Client: My target is the bacterial small ribosomal subunit protein uS10, and my binder is a nanobody.

Target sequence: MSPKKDVEKNKIRLKIKSYDHRLIDTSTKQIIDTAQRNGAEVVGPIPLPTEIRRYTVNRSTFVHKDSRDQFEMRVHKRLVEILNPDQKIVESLSNLNLPSGVEVEIKLI

Starting design: QVQLVESGGGLVQAGGSLRLSCAASGSTSNIAFMGWYRQAPGKQRELVAAIDTDGLTLYGDFVKGRFTISRGNAKNTVYLQMNSLSVEDTAVYYCAALVRISPNQFALYWGQGTQVTVSS

Folding the sequences together gives this model.
Amino acid sequence: MSPKKDVEKNKIRLKIKSYDHRLIDTSTKQIIDTAQRNGAEVVGPIPLPTEIRRYTVNRSTFVHKDSRDQFEMRVHKRLVEILNPDQKIVESLSNLNLPSGVEVEIKLI
Amino acid sequence: QVQLVESGGGLVQAGGSLRLSCAASGSTSNIAFMGWYRQAPGKQRELVAAIDTDGLTLYGDFVKGRFTISRGNAKNTVYLQMNSLSVEDTAVYYCAALVRISPNQFALYWGQGTQVTVSS
């Protein structure tokens, strides 16, 4: 093959997490829009399996032993990949204004 | 706050090699990736190479296998080995770091730049 093989492997992968499914969808769209405005090609959003966190809370003093409430918190996750990032896309990531309650992880691929 | 210090730039003949270094100091545990950009006079800054905390890398199209980015032992230092240099590689090379400053926000830090000049 021709010498361009490394170009197709240049990706920035963003994993977006939030307890709030509306926040994650809005924030994911904002990330995609920002990348596209800076001329980048984007793959996703890809929904990832929801992470379920469980914990137990003791009730009031009138509750006997073994009487406990269990609560679930759902962590929604989305994957976005930015293809062949150019000089401006990394700068645009630093200018993202995402709401609190959203977490973003960035990896190179 | 992250501070980046480049070194290793200079004058080299075409076909030659040069190794750039970038040391990060300050709050370095939150660096998502580090890398190198370059800017030639009258041109826009362009990505040369980047490396993340897992050692995964990406390179600009113009690199064509000539440059290699790597990390030092402490992961606070990155190196750019530049081989087969040509006059078109003449530029100021900047170290950059994308740093997570909160769960939902990143900041991009730049070094002061180091001049690389390739003579024919």

How does this design sit on the target?

Consultant: Every structure and binding effect here is computed, so however believable, none is a measurement. Numbering runs sequentially along each chain, without an antibody scheme.

The nanobody covers a target strand and the neighbouring helix. Its CDR1 residue Phe33 lies against the target's Val90, Ile106 and Leu108. In CDR2, Asp52 hydrogen-bonds to the backbone of target Leu108, and Asp54 forms a salt bridge with target Lys107. In CDR3, Arg100, Pro103 and Asn104 hydrogen-bond to target backbone, Phe106 rests on the strand, and the binder's own Leu98 and Leu108 lean on the helix.

Client: Is binding up, down or flat after R100I?

Consultant: Far down, by prediction. The binder's Arg100 hydrogen-bonds to the backbone of target Val104, which an isoleucine side chain cannot do. Losing that bond may be the cause, but the variant has no reliable placement on the target to inspect. The start remains the running best.

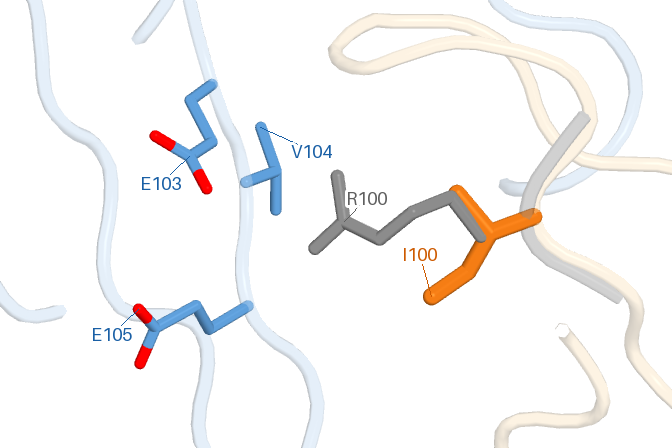
R100I beside target Glu103, Val104 and Glu105, with the old side chain gray, the new one orange and target residues blue. These views use one predicted model apiece and draw its polar contacts as dashes; a bond that most other predictions lack is treated as absent in the text.

Client: Would you rate F33Y as positive, negative or null for affinity?

Consultant: Strongly negative, the prediction says. The binder's Phe33 sits on a nonpolar patch of target Val90, Ile106 and Leu108. Tyrosine adds a hydroxyl that could be costly to bury there, though the modelled complex is too uncertain to show it.

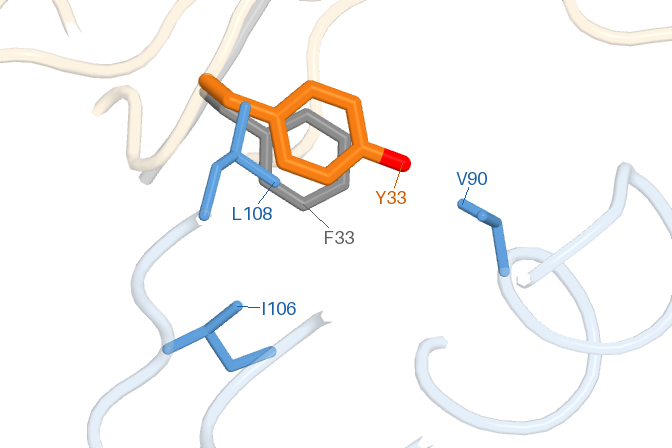
F33Y with target Val90, Ile106 and Leu108.

Client: So if I introduce L56S, does binding go down?

Consultant: No, it is predicted to go up. Leucine at this CDR2 position touches target Leu108, and so does serine, so the contacts don't explain the gain. Perhaps a small polar side chain suits the loop better. L56S is carried forward as the running best.

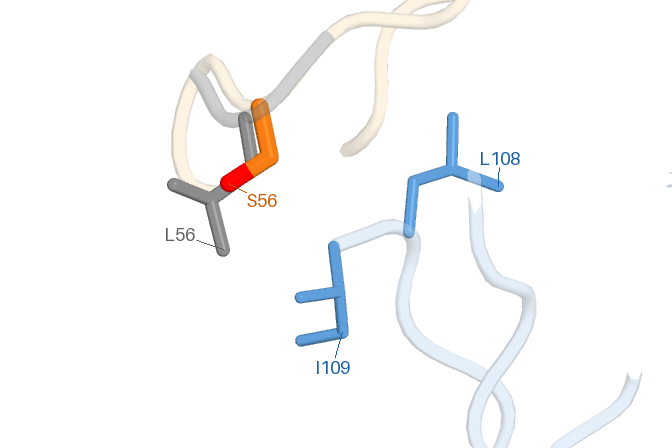
L56S next to target Leu108 and Ile109.

Client: With Ser56 in place, is F33Y something I'd regret ordering?

Consultant: Probably; computed binding gets much worse. Tyr33 still meets target Val90 and Leu108 but loses Ile106. The binder's Tyr37 also leaves target Val90, and its Leu98 leaves target Leu93. My inference is that the hydroxyl shifts how the ring sits on this nonpolar patch.

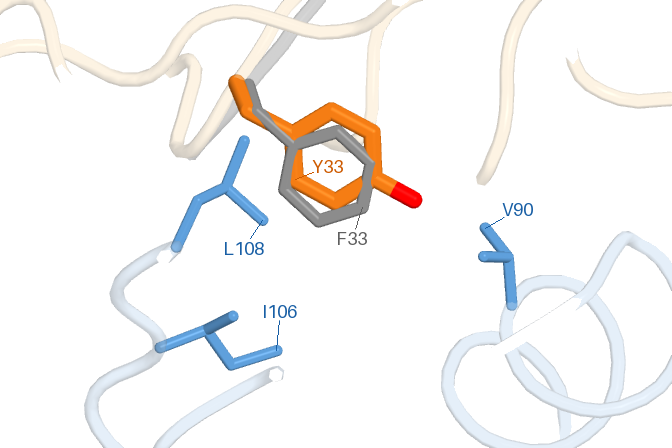
F33Y in the Ser56 design, with target Val90, Ile106 and Leu108.

Client: Does R100F make this binder stickier to the target?

Consultant: No, it is modelled as less sticky. In the running best, Arg100 forms a salt bridge with target Glu103 as well as its bond to the Val104 backbone. Phenylalanine trades those for packing against target Val104, Glu105 and Ile106, while the binder's Leu98 comes off the helix. The added packing apparently cannot replace what arginine supplies.

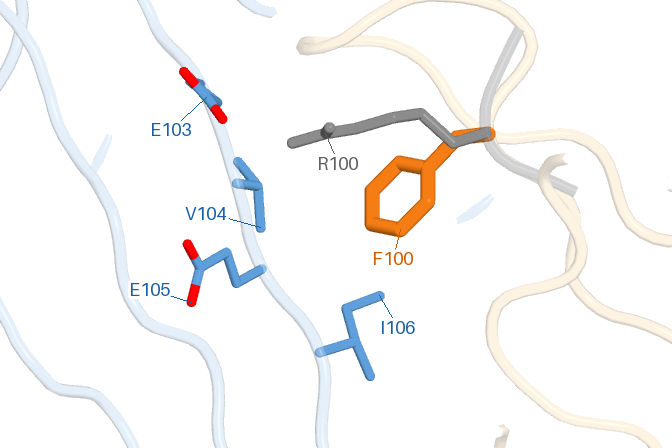
R100F along target Glu103, Val104, Glu105 and Ile106.

Client: Up, down or flat: binding after P103I?

Consultant: Down, in the prediction. The binder's Pro103 rests against target Glu103 and shares a main-chain hydrogen bond with target Val104. Isoleucine keeps the packing but loses the bond. Proline restricts backbone geometry, so it plausibly holds CDR3 in a shape that pairs with the strand.

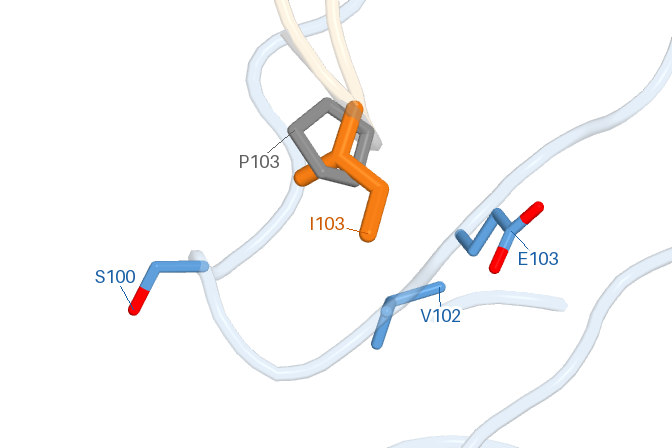
P103I near target Ser100, Val102 and Glu103.

Client: Rate L98H for affinity: positive, negative or null?

Consultant: Negative, most likely, with a large predicted loss. The binder's Leu98 lies against Leu93 and Ser94 of the target helix. Histidine hydrogen-bonds to Ser94 and touches target Val90, but gives up Leu93. A polar ring probably fits this spot poorly, and a new hydrogen bond need not repay the cost of shedding water.

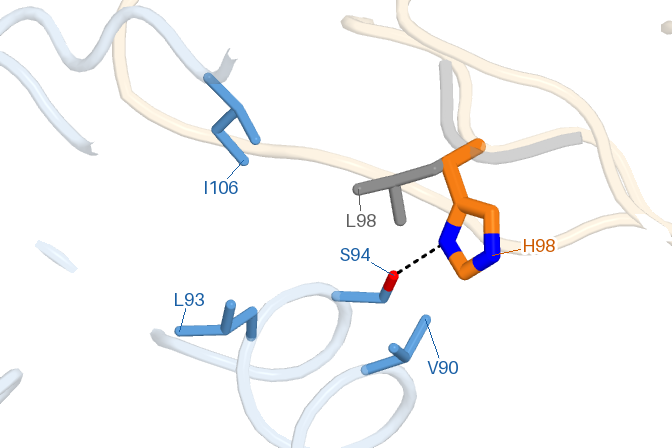
L98H among target Val90, Leu93, Ser94 and Ile106.

Client: If I put in L58F, does binding drop?

Consultant: No, it is expected to hold about steady. Leu58 in CDR2 contacts target Asn10, Pro85 and Leu108. Phenylalanine keeps these and reaches target Ile12, while the binder's Tyr37 loses target Val90. Extra nonpolar bulk seems tolerated without being useful, so the running best still carries only L56S.

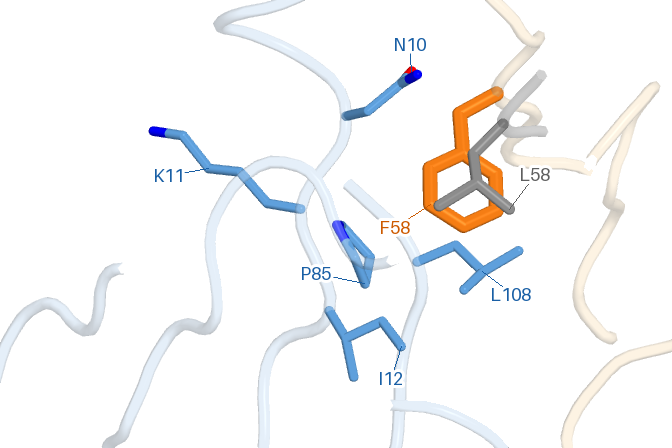
L58F with target Asn10, Lys11, Ile12, Pro85 and Leu108.

Client: Would I regret ordering N104I, binding-wise?

Consultant: Probably; predicted binding falls sharply. The binder's Asn104 hydrogen-bonds to the backbone of Leu98 and Pro99 in a target loop. Isoleucine touches those residues and target Val102, but its side chain cannot form the bonds. That likely leaves polar backbone groups covered and without a partner.

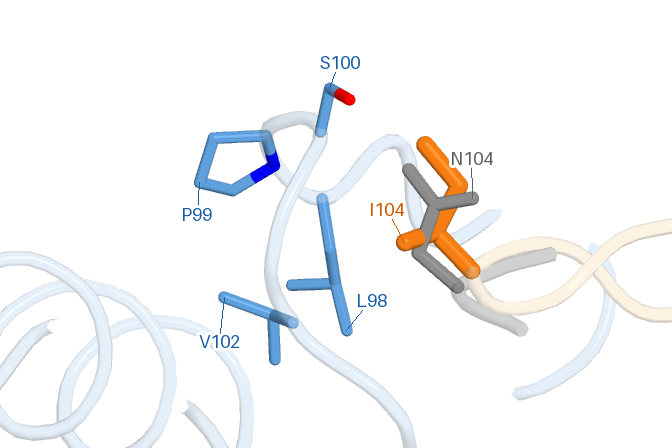
N104I beside target Leu98, Pro99, Ser100 and Val102.

Client: Is the binder stickier with F106I?

Consultant: No, far less sticky, as modelled. The binder's Phe106 covers target Val104 and Ile106. Isoleucine retains the contact with target Ile106 and picks up Ser94, but no longer reaches Val104. It is just as much a nonpolar residue, which suggests that the ring's size and shape matter here.

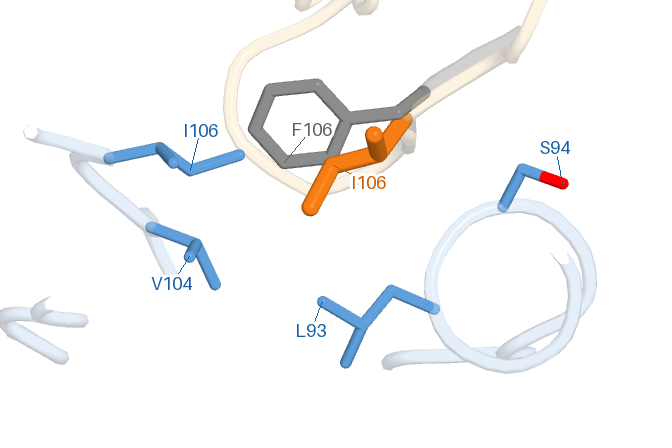
F106I with target Leu93, Ser94, Val104 and Ile106.

Client: After A32V, is binding up, down or flat?

Consultant: Up, by prediction. Ala32 in CDR1 has no consistent contact with the target, whereas valine reaches target Ile106. The binder's Phe33 and Phe106 already touch that residue, so valine probably extends an existing hydrophobic cluster. The running best becomes A32V+L56S.

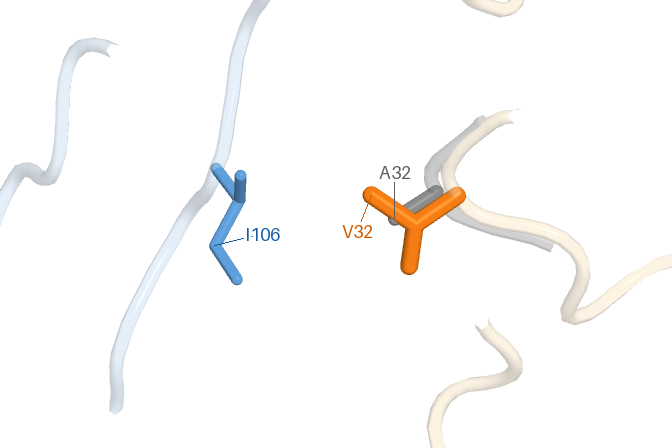
A32V next to target Ile106.

Client: Positive, negative or null for affinity: how does L58N rate?

Consultant: Positive, most likely, on the computed result. The binder's Leu58 only packs, against target Asn10, Pro85 and Leu108. Asparagine keeps Asn10, lets the others go and hydrogen-bonds to the backbone of target Lys11. That bond is a plausible source of the gain, although contacts shift elsewhere too: the binder's Leu108 gains target Val90 and its Trp110 gains target Gln87, while its Leu98 leaves the helix. The running best is now A32V+L56S+L58N.

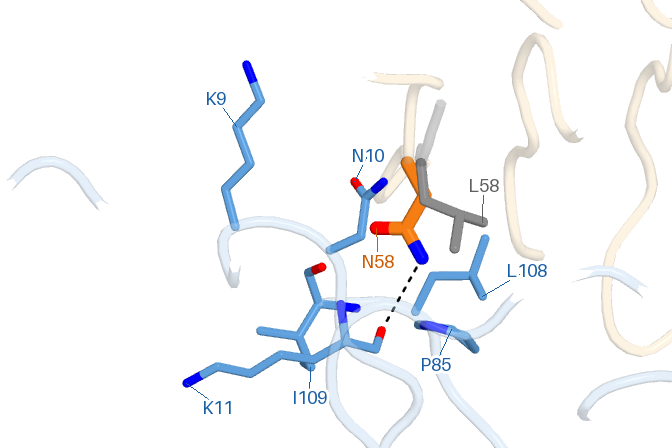
L58N among target Lys9, Asn10, Lys11, Pro85, Leu108 and Ile109.

Client: So if I add F33I, does binding go down?

Consultant: Yes, it is predicted to drop. The binder's Phe33 spans target Val90, Ile106 and Leu108, and isoleucine reaches only Leu108. The neighbouring binder Val32 also loses target Ile106. The smaller, branched side chain seems unable to bridge helix and strand.

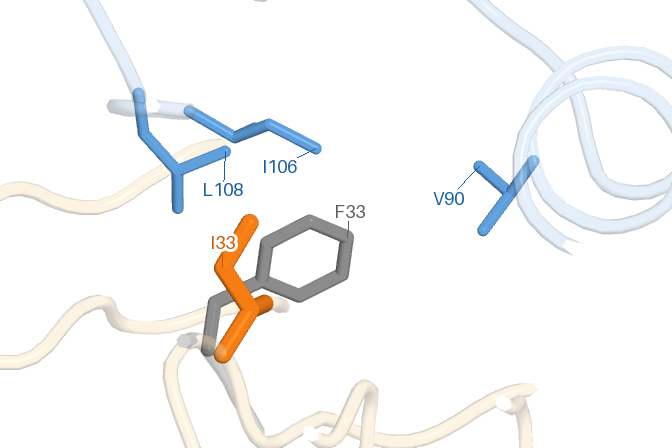
F33I facing target Val90, Ile106 and Leu108.

Client: On this running best, would I regret ordering F33Y?

Consultant: Probably; modelled binding gets worse, though less severely than in the earlier designs. Tyr33 holds on to target Leu108 but loses Val90 and Ile106, while the binder's Phe106 gains target Ser94. The repeated penalty points to the hydroxyl itself being a poor match for this patch.

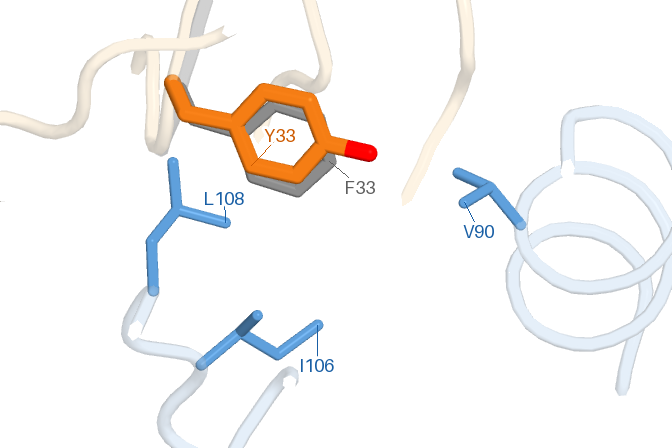
F33Y in the A32V+L56S+L58N design, with target Val90, Ile106 and Leu108.

Client: Does F106E make it stickier?

Consultant: No, it is predicted to be far less sticky. The swap removes the ring that lies on target Val104 and Ile106 and offers that nonpolar surface a negative charge. Burying a carboxylate is generally expensive, but no trustworthy arrangement of the complex emerges, so that explanation is an inference.

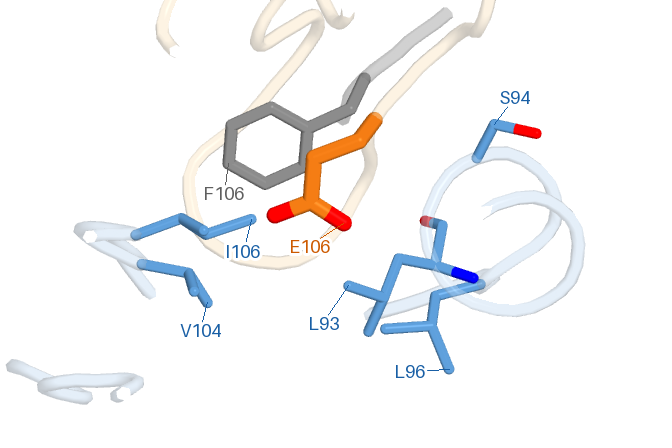
F106E laid onto the earlier design's pose, with target Leu93, Ser94, Leu96, Val104 and Ile106.

Client: Binding after F33V: up, down or flat?

Consultant: Steeply down, as computed. Valine is smaller still than isoleucine and presumably falls short of spanning target Val90, Ile106 and Leu108 as the binder's Phe33 does. Where this variant would sit is unclear, so I cannot describe its contacts.

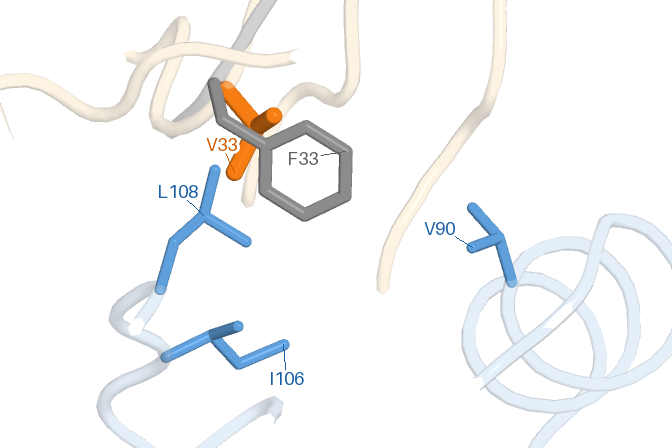
F33V superimposed on the earlier design's pose, with target Val90, Ile106 and Leu108.

Client: Would you call L108I positive, negative or null for affinity?

Consultant: Negative, according to the prediction. The binder's Leu108 rests on Val90 and Glu91 of the target helix. Isoleucine keeps both and adds target Ser94. The binder's Phe33 also gains target Ile12, and its Trp110 hydrogen-bonds to target Glu91. These contacts don't account for the loss; branching close to the backbone may strain CDR3. Leucine stays.

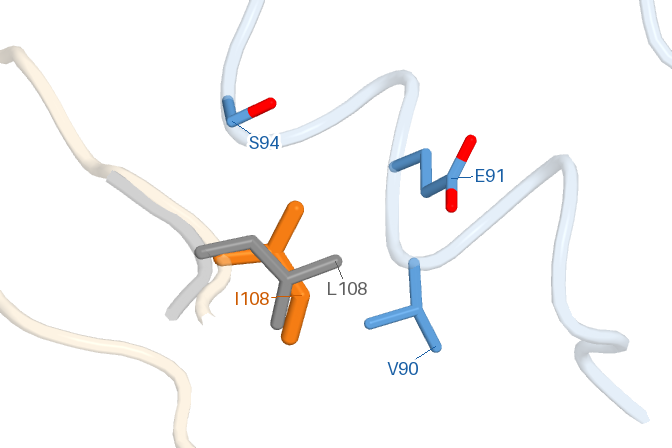
The binder's L108I against target Val90, Glu91 and Ser94.

Client: Which design comes out best overall?

Consultant: A32V+L56S+L58N. It is predicted to bind far better than the start, and its interface is modelled with confidence.

Its sequence: QVQLVESGGGLVQAGGSLRLSCAASGSTSNIVFMGWYRQAPGKQRELVAAIDTDGSTNYGDFVKGRFTISRGNAKNTVYLQMNSLSVEDTAVYYCAALVRISPNQFALYWGQGTQVTVSS

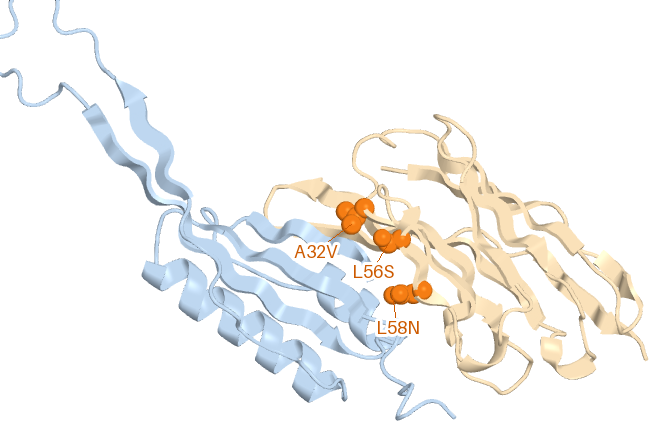
The whole A32V+L56S+L58N complex, with the target pale blue, the binder pale orange and the side chains that differ from the start as orange spheres.

Client: What does this target want from a binder?

Consultant: The predictions favor a closely fitted nonpolar centre over target Val90, Val104, Ile106 and Leu108. On the binder, that means phenylalanine at positions 33 and 106, with Val32 alongside. Toward the helix, they prefer leucine to histidine at binder position 98 and to isoleucine at 108.

Around that centre, they favor hydrogen bonds to the target's backbone: binder Asn58 to Lys11, Arg100 and Pro103 to Val104, and Asn104 to Leu98 and Pro99. Serine is preferred to leucine at binder position 56, for unclear reasons. The binder's Asp52 and Asp54 keep their polar contacts in the best design, but no variant tests them.

They argue against shrinking either phenylalanine, bringing a hydroxyl or charge into the centre, or exchanging the backbone-bonding CDR3 residues for bulky hydrophobic ones. Touching more of the target is a poor guide by itself, since several variants do so and still lose predicted affinity.